A histidine that opens an HExxH motif, the common zinc-binding signature of metallopeptidases, sits at one edge of the site considered here. The target is a YgjP-like metallopeptidase domain-containing protein, and the binder is a nanobody of 120 residues. All structures and binding outcomes described below are computed, and none has been measured.

Target sequence: MVRRKDFKSEVYQLAKEIGVKVMEIHMRKMRNKWASCSSRGRLTFDPAILRMPDRKRYEIVLHELLHLRYPNDGRMFKTRLSTYLEKALSGGASDKR

Starting nanobody sequence: EVQLVESGGGLVQPGGSLRLSCTTSTSLSNILLVGWYRQAPGKQRELVASIFLSGRTEYADSMKGRFTISRDNARNTVFLEMNNLTTEDTAVYYCNAFVYRYGPGENDYWGQGTQVTVSS

Computed backbone of the complex, before any changes:
Amino acid sequence: MVRRKDFKSEVYQLAKEIGVKVMEIHMRKMRNKWASCSSRGRLTFDPAILRMPDRKRYEIVLHELLHLRYPNDGRMFKTRLSTYLEKALSGGASDKR
Amino acid sequence: EVQLVESGGGLVQPGGSLRLSCTTSTSLSNILLVGWYRQAPGKQRELVASIFLSGRTEYADSMKGRFTISRDNARNTVFLEMNNLTTEDTAVYYCNAFVYRYGPGENDYWGQGTQVTVSS
Repeated sequence: MVRRKDFKSEVYQLAKEIGVKVMEIHMRKMRNKWASCSSRGRLTFDPAILRMPDRKRYEIVLHELLHLRYPNDGRMFKTRLSTYLEKALSGGASDKR
Repeated sequence: EVQLVESGGGLVQPGGSLRLSCTTSTSLSNILLVGWYRQAPGKQRELVASIFLSGRTEYADSMKGRFTISRDNARNTVFLEMNNLTTEDTAVYYCNAFVYRYGPGENDYWGQGTQVTVSS
């Protein structure tokens, strides 16, 4: 289980790596989705994300962040997502216990 | 829903080799990463190897050098080549697919497993 402050730090770090700006991060229960993003860079996440496995949590966060820069869900988007996911999983797993 | 079918398991002597296959019901281009896991009796399931959509691979430290993960995108198949097998490699081997999905629903799919038995 991930603490809220650690989750928010993780989102900002991933945003920095991708090169996108996040203005605010909010946590609230959502219907039929795990996350949303406003045009002004306000991200909202369902708190359930804090109890998800790392790779699911990373996938949701990276998906929202990448859409700030790459609006299409095509083949290139999936490839970029997988590349950033690999880095996130490797950085978290390989250097820490 | 995505289905995974493992094959290629069986009985092999120590020092032998096997190639496992995992065929997916969806294009591999829809799968962010595929992992091979194994579970020996009385032990926890452990990651053996992964291949990402980019084609990059990762291996558990104990498997490095003996096992190779690869794929054939045209056949929607991921392989695990296992060499220099020992009795400690005896386990059920499972394929896992982490599928690209935006929104609610299942991302993780597992095959039924294929038994590998290394016995003299």

Residues are numbered sequentially along each chain, not by an antibody scheme. The site consists mainly of the target's helical stretches from Arg55 to that histidine, His63, and from Phe77 to Leu89, with a loop around Trp34 alongside. Each candidate carries one change to the nanobody and is compared with the current lead, which is initially the starting design.

The first candidate carries Y100R in CDR3, where Tyr100 hydrogen-bonds to the target's His63 and packs against His63, Phe77, Lys78 and Leu81. With this change, the predicted verdict for binding is severe impairment. No reliable pose emerges. A flexible, charged arginine is probably a poor substitute for a ring among these largely aromatic and aliphatic surfaces, especially beside a lysine.

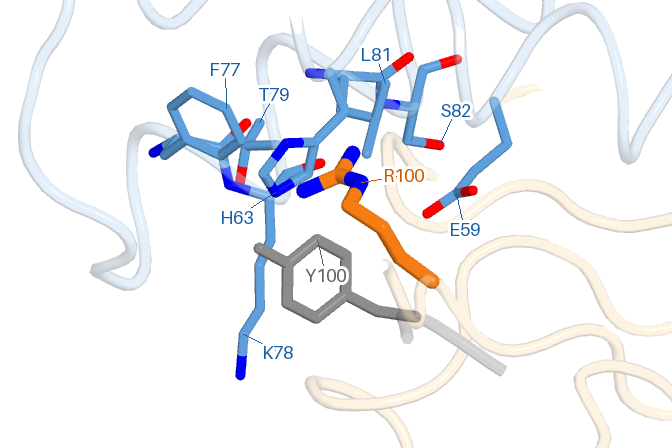
Y100R, overlaid on the earlier pose near target His63, Phe77, Lys78 and Leu81, with the old side chain gray, the new one orange and target residues blue. Only one of the repeated predictions is pictured each time, with dashes for its possible hydrogen bonds; the text counts only contacts that most of the models share.

F98W enlarges Phe98 of CDR3, which rests on the target's Leu85 and on Arg55, Lys56 and Glu59. Relative to the current lead, this candidate is predicted to bind far worse. The complex cannot be placed with confidence, which suggests that the space holding a phenyl ring does not accommodate an indole.

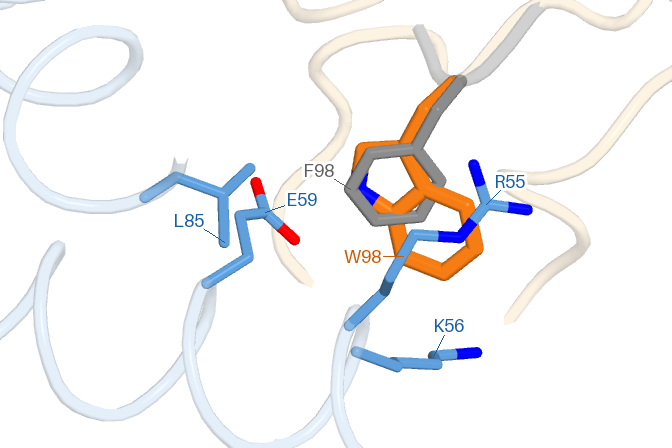
F98W with target Arg55, Lys56, Glu59 and Leu85.

E58G removes a CDR2 glutamate that hydrogen-bonds to the target's Ser90 and lies close to its Glu86. The change is predicted to be beneficial for binding. Gly58 makes no lasting contact, so the gain plausibly comes from ending the repulsion between carboxylates, which seems to outweigh the lost hydrogen bond. This candidate becomes the current lead.

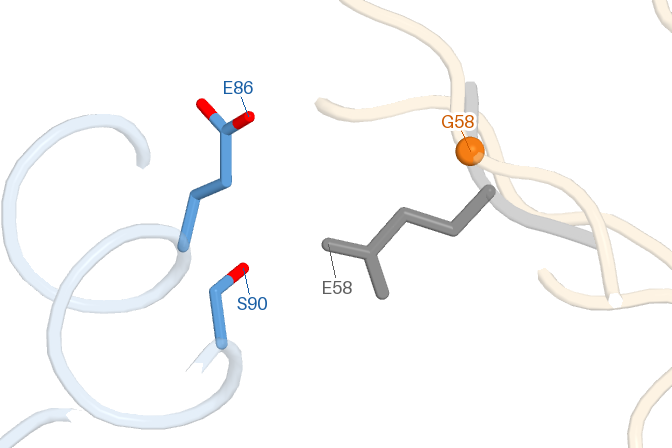
E58G with target Glu86 and Ser90.

In CDR1, N30Y replaces an asparagine that hydrogen-bonds to the target's Lys78. The variant is modelled as a worse binder than the current lead. Tyr30 lies against Lys78 without forming that bond, and the added packing apparently does not compensate.

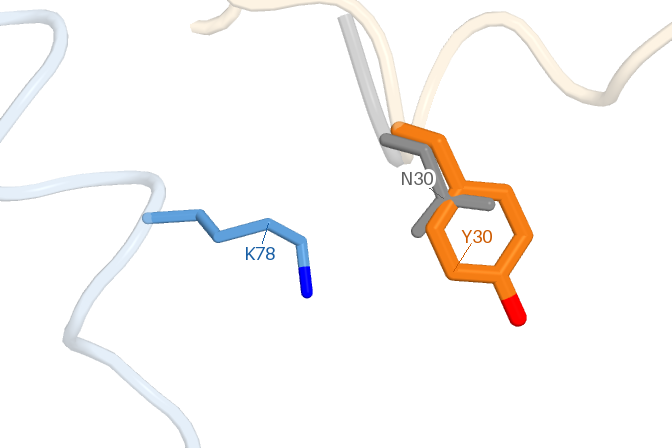
N30Y with target Lys78.

F98H puts a smaller, polar ring in place of the phenyl that contacts the target's Arg55, Lys56, Glu59 and Leu85. The complex is then expected to form much less readily. His98 keeps the charged neighbors and hydrogen-bonds to Glu59, but no longer reaches Leu85. The nanobody's Leu32 also loses its packing on Ser82. New hydrogen bonds from elsewhere in CDR3 to Trp34 and Glu59 do not rescue the candidate, so nonpolar contact probably matters more here.

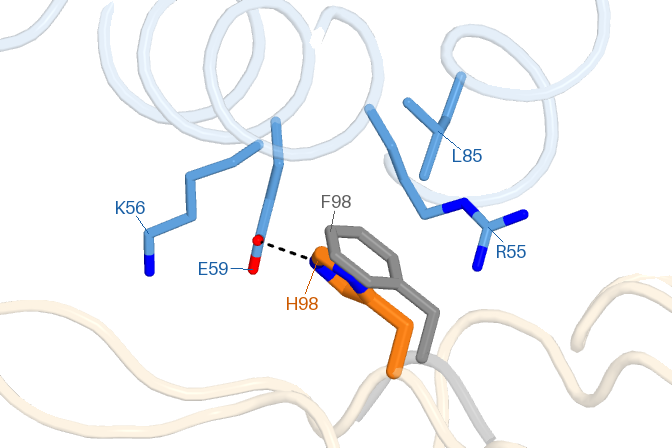
F98H with target Arg55, Lys56, Glu59 and Leu85.

L33R introduces a charge at a CDR1 leucine that only grazes the target's Arg55, Leu85 and Leu89. The modelled complex is looser than with the current lead. Arg33 forms a salt bridge with the target's Asp95, but it also approaches Arg55, which loses its hydrogen bond from the nanobody's Asn96. Crowding positive charges together likely costs more than the bridge returns.

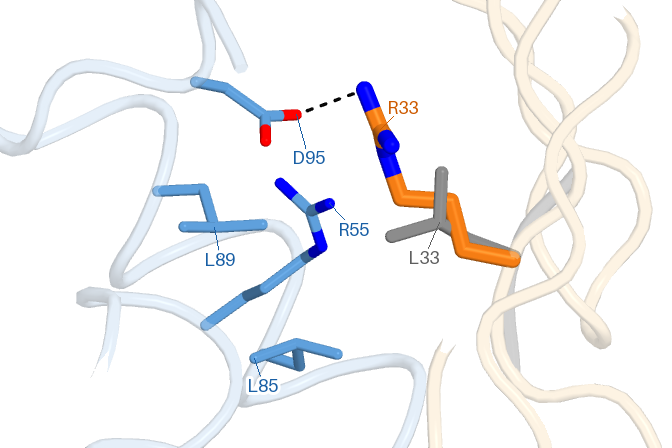
L33R with target Arg55, Leu85, Leu89 and Asp95.

L53I alters a CDR2 leucine that packs against the target's Lys78 and Thr79 and makes a backbone hydrogen bond to Ser82. If it is introduced, binding is predicted to suffer greatly. The variant has no dependable pose. Isoleucine is similarly hydrophobic but branches next to the backbone, which may prevent the close approach that this hydrogen bond requires.

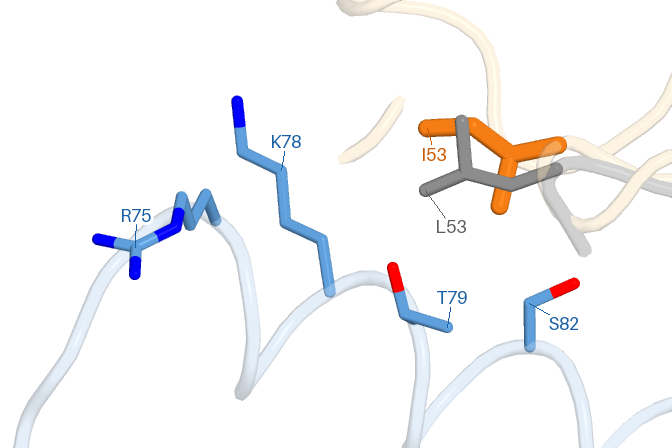
L53I with target Arg75, Lys78, Thr79 and Ser82.

D108K reverses the charge of a CDR3 aspartate that forms a salt bridge with the target's Arg55. By prediction, it binds much worse than the current lead. No convincing arrangement of the complex is found, presumably because an attraction to Arg55 has become a repulsion.

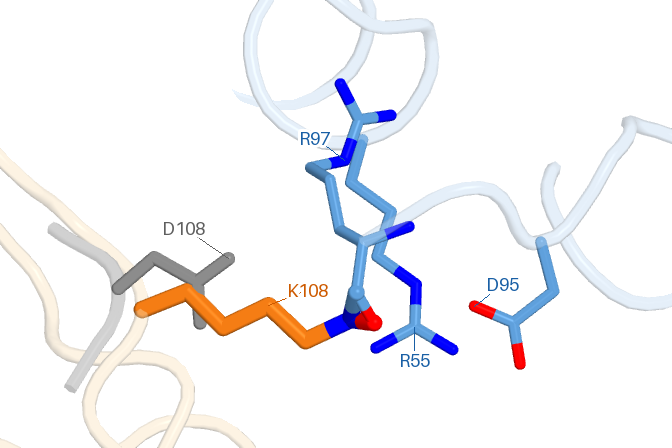
D108K with target Arg55, Asp95 and Arg97.

R101G strips the side chain from a CDR3 arginine that makes only glancing contact with the target's Glu59. The change is predicted to be about neutral for binding. Glu59 now hydrogen-bonds to the backbone of Gly101 and to the nanobody's Asn107, and packs against its Leu32, while the Gly103 backbone reaches the target's Trp34. The arginine seems to contribute little in this setting, or the new contacts offset its loss. The change is not retained.

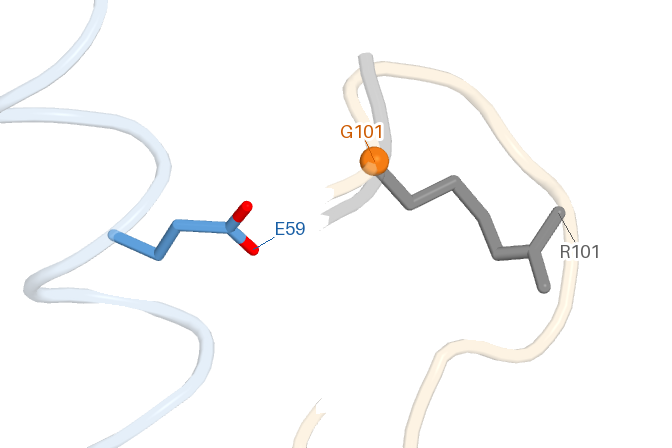
R101G with target Glu59.

N30Q adds a methylene to the CDR1 amide that bonds to the target's Lys78. This variant is computed to be a poorer binder than the current lead. Gln30 keeps the hydrogen bond, and the nanobody's Arg101 gains a backbone bond to Glu59, so the contacts do not explain the decline. The longer side chain may pay more to be held in place.

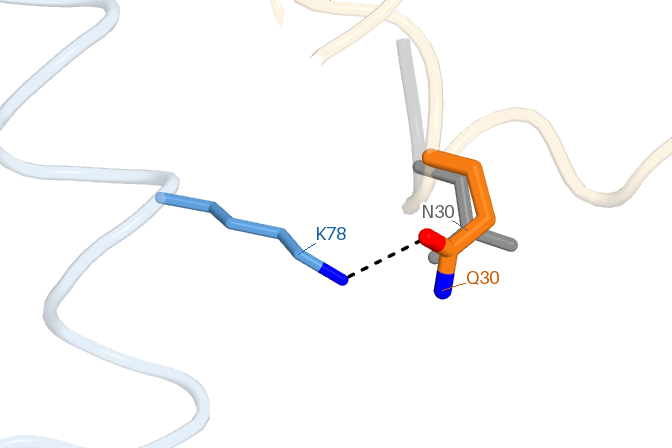
N30Q with target Lys78.

R56F replaces a CDR2 arginine that both packs against the target's Glu86 and forms a salt bridge with it. Upon this change, the complex is expected to form more readily. Phe56 keeps the packing without the bridge. The nanobody's Ser54 gains a backbone hydrogen bond to Ser82 and contact with Thr83, and its Gly103 bonds to Trp34. The ring may let CDR2 settle closer to the helix, a better return than an exposed ion pair. The current lead is now R56F+E58G.

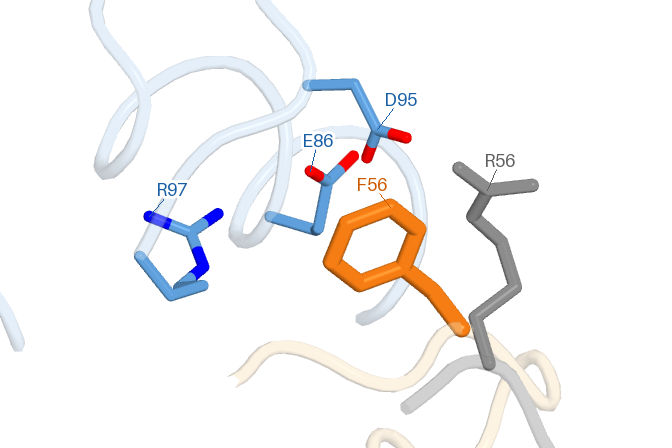
R56F with target Glu86, Asp95 and Arg97.

Y102T shortens a CDR3 tyrosine that, in the current lead, lies on the target's His63 and hydrogen-bonds to Glu64. The predicted complex is tighter. Thr102 has no persistent contact itself, but the nanobody's Tyr100 gains packing on Phe77, and its Arg101 packs against Glu59 and forms a salt bridge with it. The Gly103 bond to Trp34 and the Asn107 contact with Lys56 are lost. Removing the ring probably allows its neighbors to seat better, and the current lead becomes R56F+E58G+Y102T.

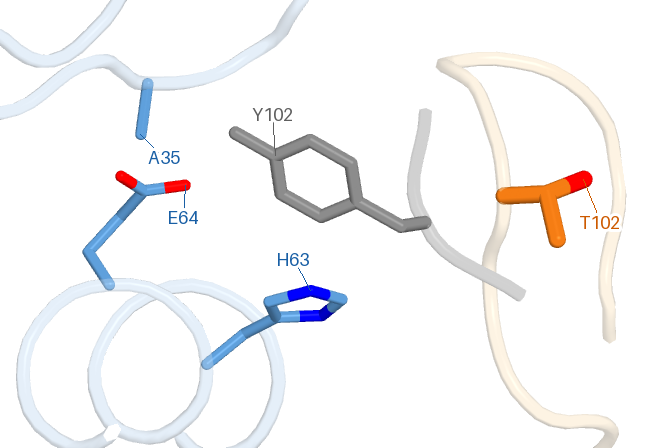
Y102T with target Ala35, His63 and Glu64.

F98S leaves a small hydroxyl side chain where the phenyl ring meets the target's Arg55, Lys56, Glu59 and Leu85. The computed verdict is a large impairment of binding. No trustworthy pose is obtained, consistent with the loss of a central hydrophobic anchor.

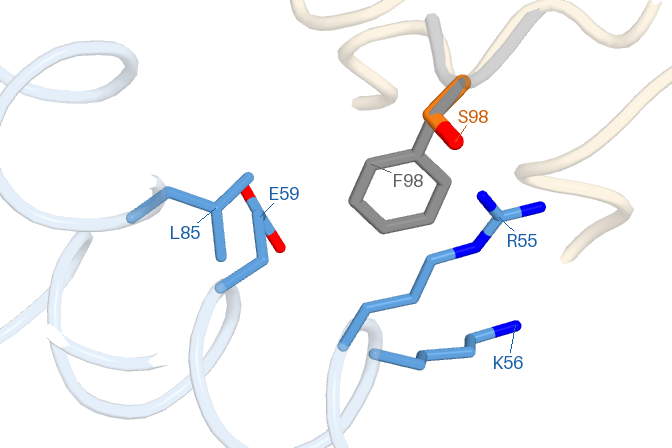
F98S, overlaid on the earlier pose, with target Arg55, Lys56, Glu59 and Leu85.

F98T substitutes a short, branched side chain for the same ring, between the target's Leu85 and its Arg55, Lys56 and Glu59. Relative to the current lead, it is expected to bind far worse. Thr98 touches only Glu59. The nanobody's Leu32 loses Leu85, and its Ser54 leaves Ser82 for a hydrogen bond to Glu86. Underfilling this position appears to shift the other loops as well.

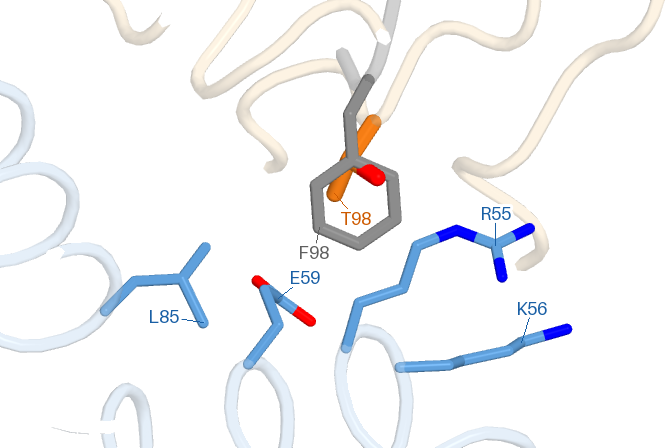
F98T with target Arg55, Lys56, Glu59 and Leu85.

N30S shortens the CDR1 residue that hydrogen-bonds to the target's Lys78. The change is predicted to be strongly detrimental to binding. Ser30 holds no steady contact and is probably too short to reach. Together with the tyrosine and glutamine results, this suggests that both the amide and the length of asparagine matter.

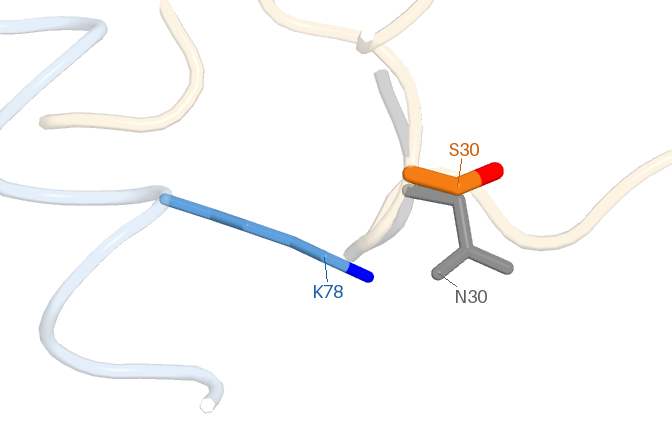
N30S with target Lys78.

F56R restores the original arginine in place of the CDR2 phenylalanine lying on the target's Glu86. The variant is modelled as a much worse binder than the current lead. The salt bridge returns, but the nanobody's Ser54 loses its backbone bond to Ser82 and its packing on Ser82 and Thr83. This mirrors the forward change and supports the inference that the seating of CDR2 is worth more than the ion pair.

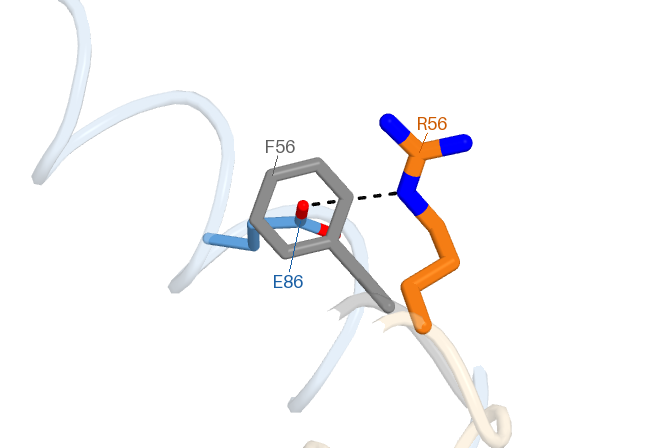
F56R with target Glu86.

F98Y adds a hydroxyl to the ring that contacts the target's Arg55, Lys56, Glu59 and Leu85. The complex is predicted to form less readily, though the penalty is smaller than for the other substitutions at this position. Tyr98 retains Arg55 and Glu59 but loses Lys56 and Leu85, and the nanobody's Pro104 loses a backbone bond to Trp34. The hydroxyl probably displaces the ring from a closely fitted seat.

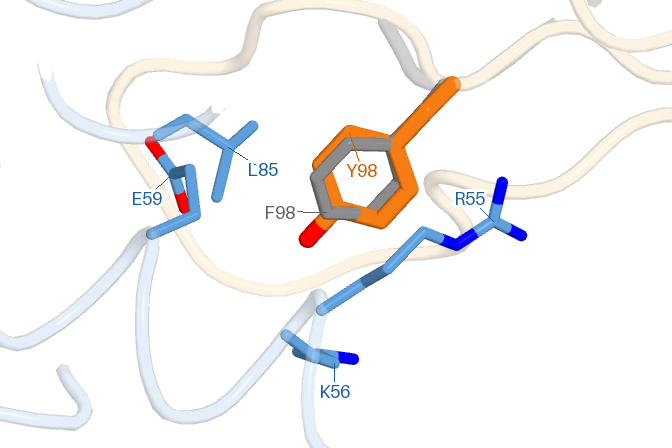
F98Y with target Arg55, Lys56, Glu59 and Leu85.

L32V trims a CDR1 leucine that packs against the target's Glu59, Leu81 and Leu85 and bonds through its backbone to Ser82. The complex is expected to be far looser than with the current lead. Its pose is left uncertain, possibly because valine is too short to span the two helical stretches.

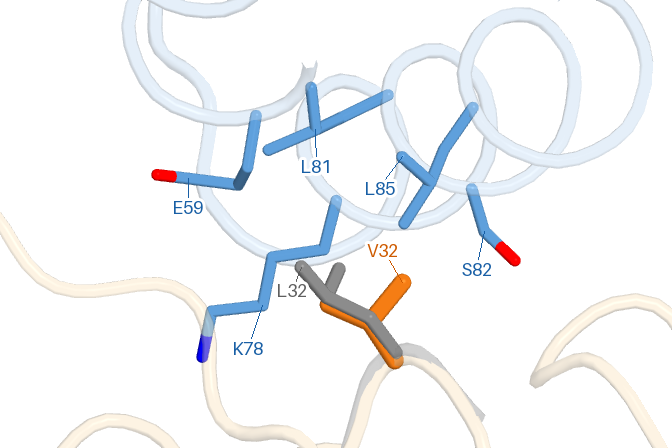
L32V, overlaid on the earlier pose, with target Glu59, Lys78, Leu81, Ser82 and Leu85.

The best design overall is R56F+E58G+Y102T. It is predicted to bind far better than the starting nanobody, and its interface is modelled with confidence.

Final nanobody sequence: EVQLVESGGGLVQPGGSLRLSCTTSTSLSNILLVGWYRQAPGKQRELVASIFLSGFTGYADSMKGRFTISRDNARNTVFLEMNNLTTEDTAVYYCNAFVYRTGPGENDYWGQGTQVTVSS

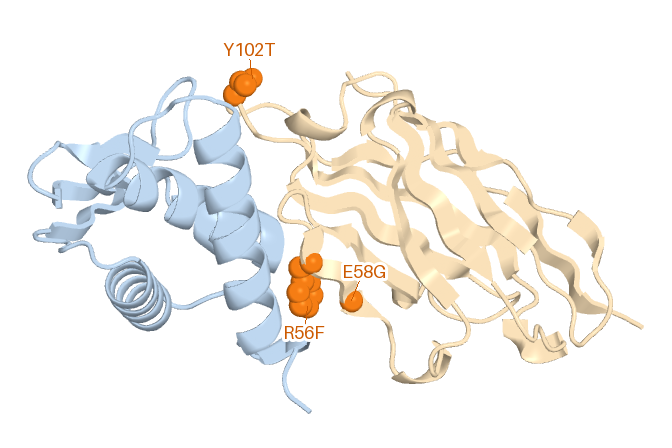
The final complex, with the target pale blue, the nanobody pale orange and the side chains that differ from the start shown as orange spheres.

For this target, the predictions favor a closely fitted hydrophobic core. The binder needs phenylalanine at 98, between the target's Leu85 and its Arg55, Lys56 and Glu59, and tyrosine at 100, against His63, Phe77, Lys78 and Leu81. Leucines at binder positions 32 and 53 pack on the target while their backbones bond to its Ser82. Around this core, the favored polar contacts run from the binder's Asn30 to Lys78, and from its Asp108 and Asn96 to Arg55.

Beside the target's Glu86, the models prefer phenylalanine to arginine at binder position 56, and glycine to glutamate at 58. They also prefer threonine to tyrosine at 102, which accompanies a salt bridge from the binder's Arg101 to Glu59. They disfavor positive charge near the target's Arg55, arginine at binder position 100, a larger, smaller or more polar side chain at 98, and branching next to the backbone at 32 or 53. An added salt bridge or hydrogen bond is not enough to improve predicted binding when it comes at the expense of this fit.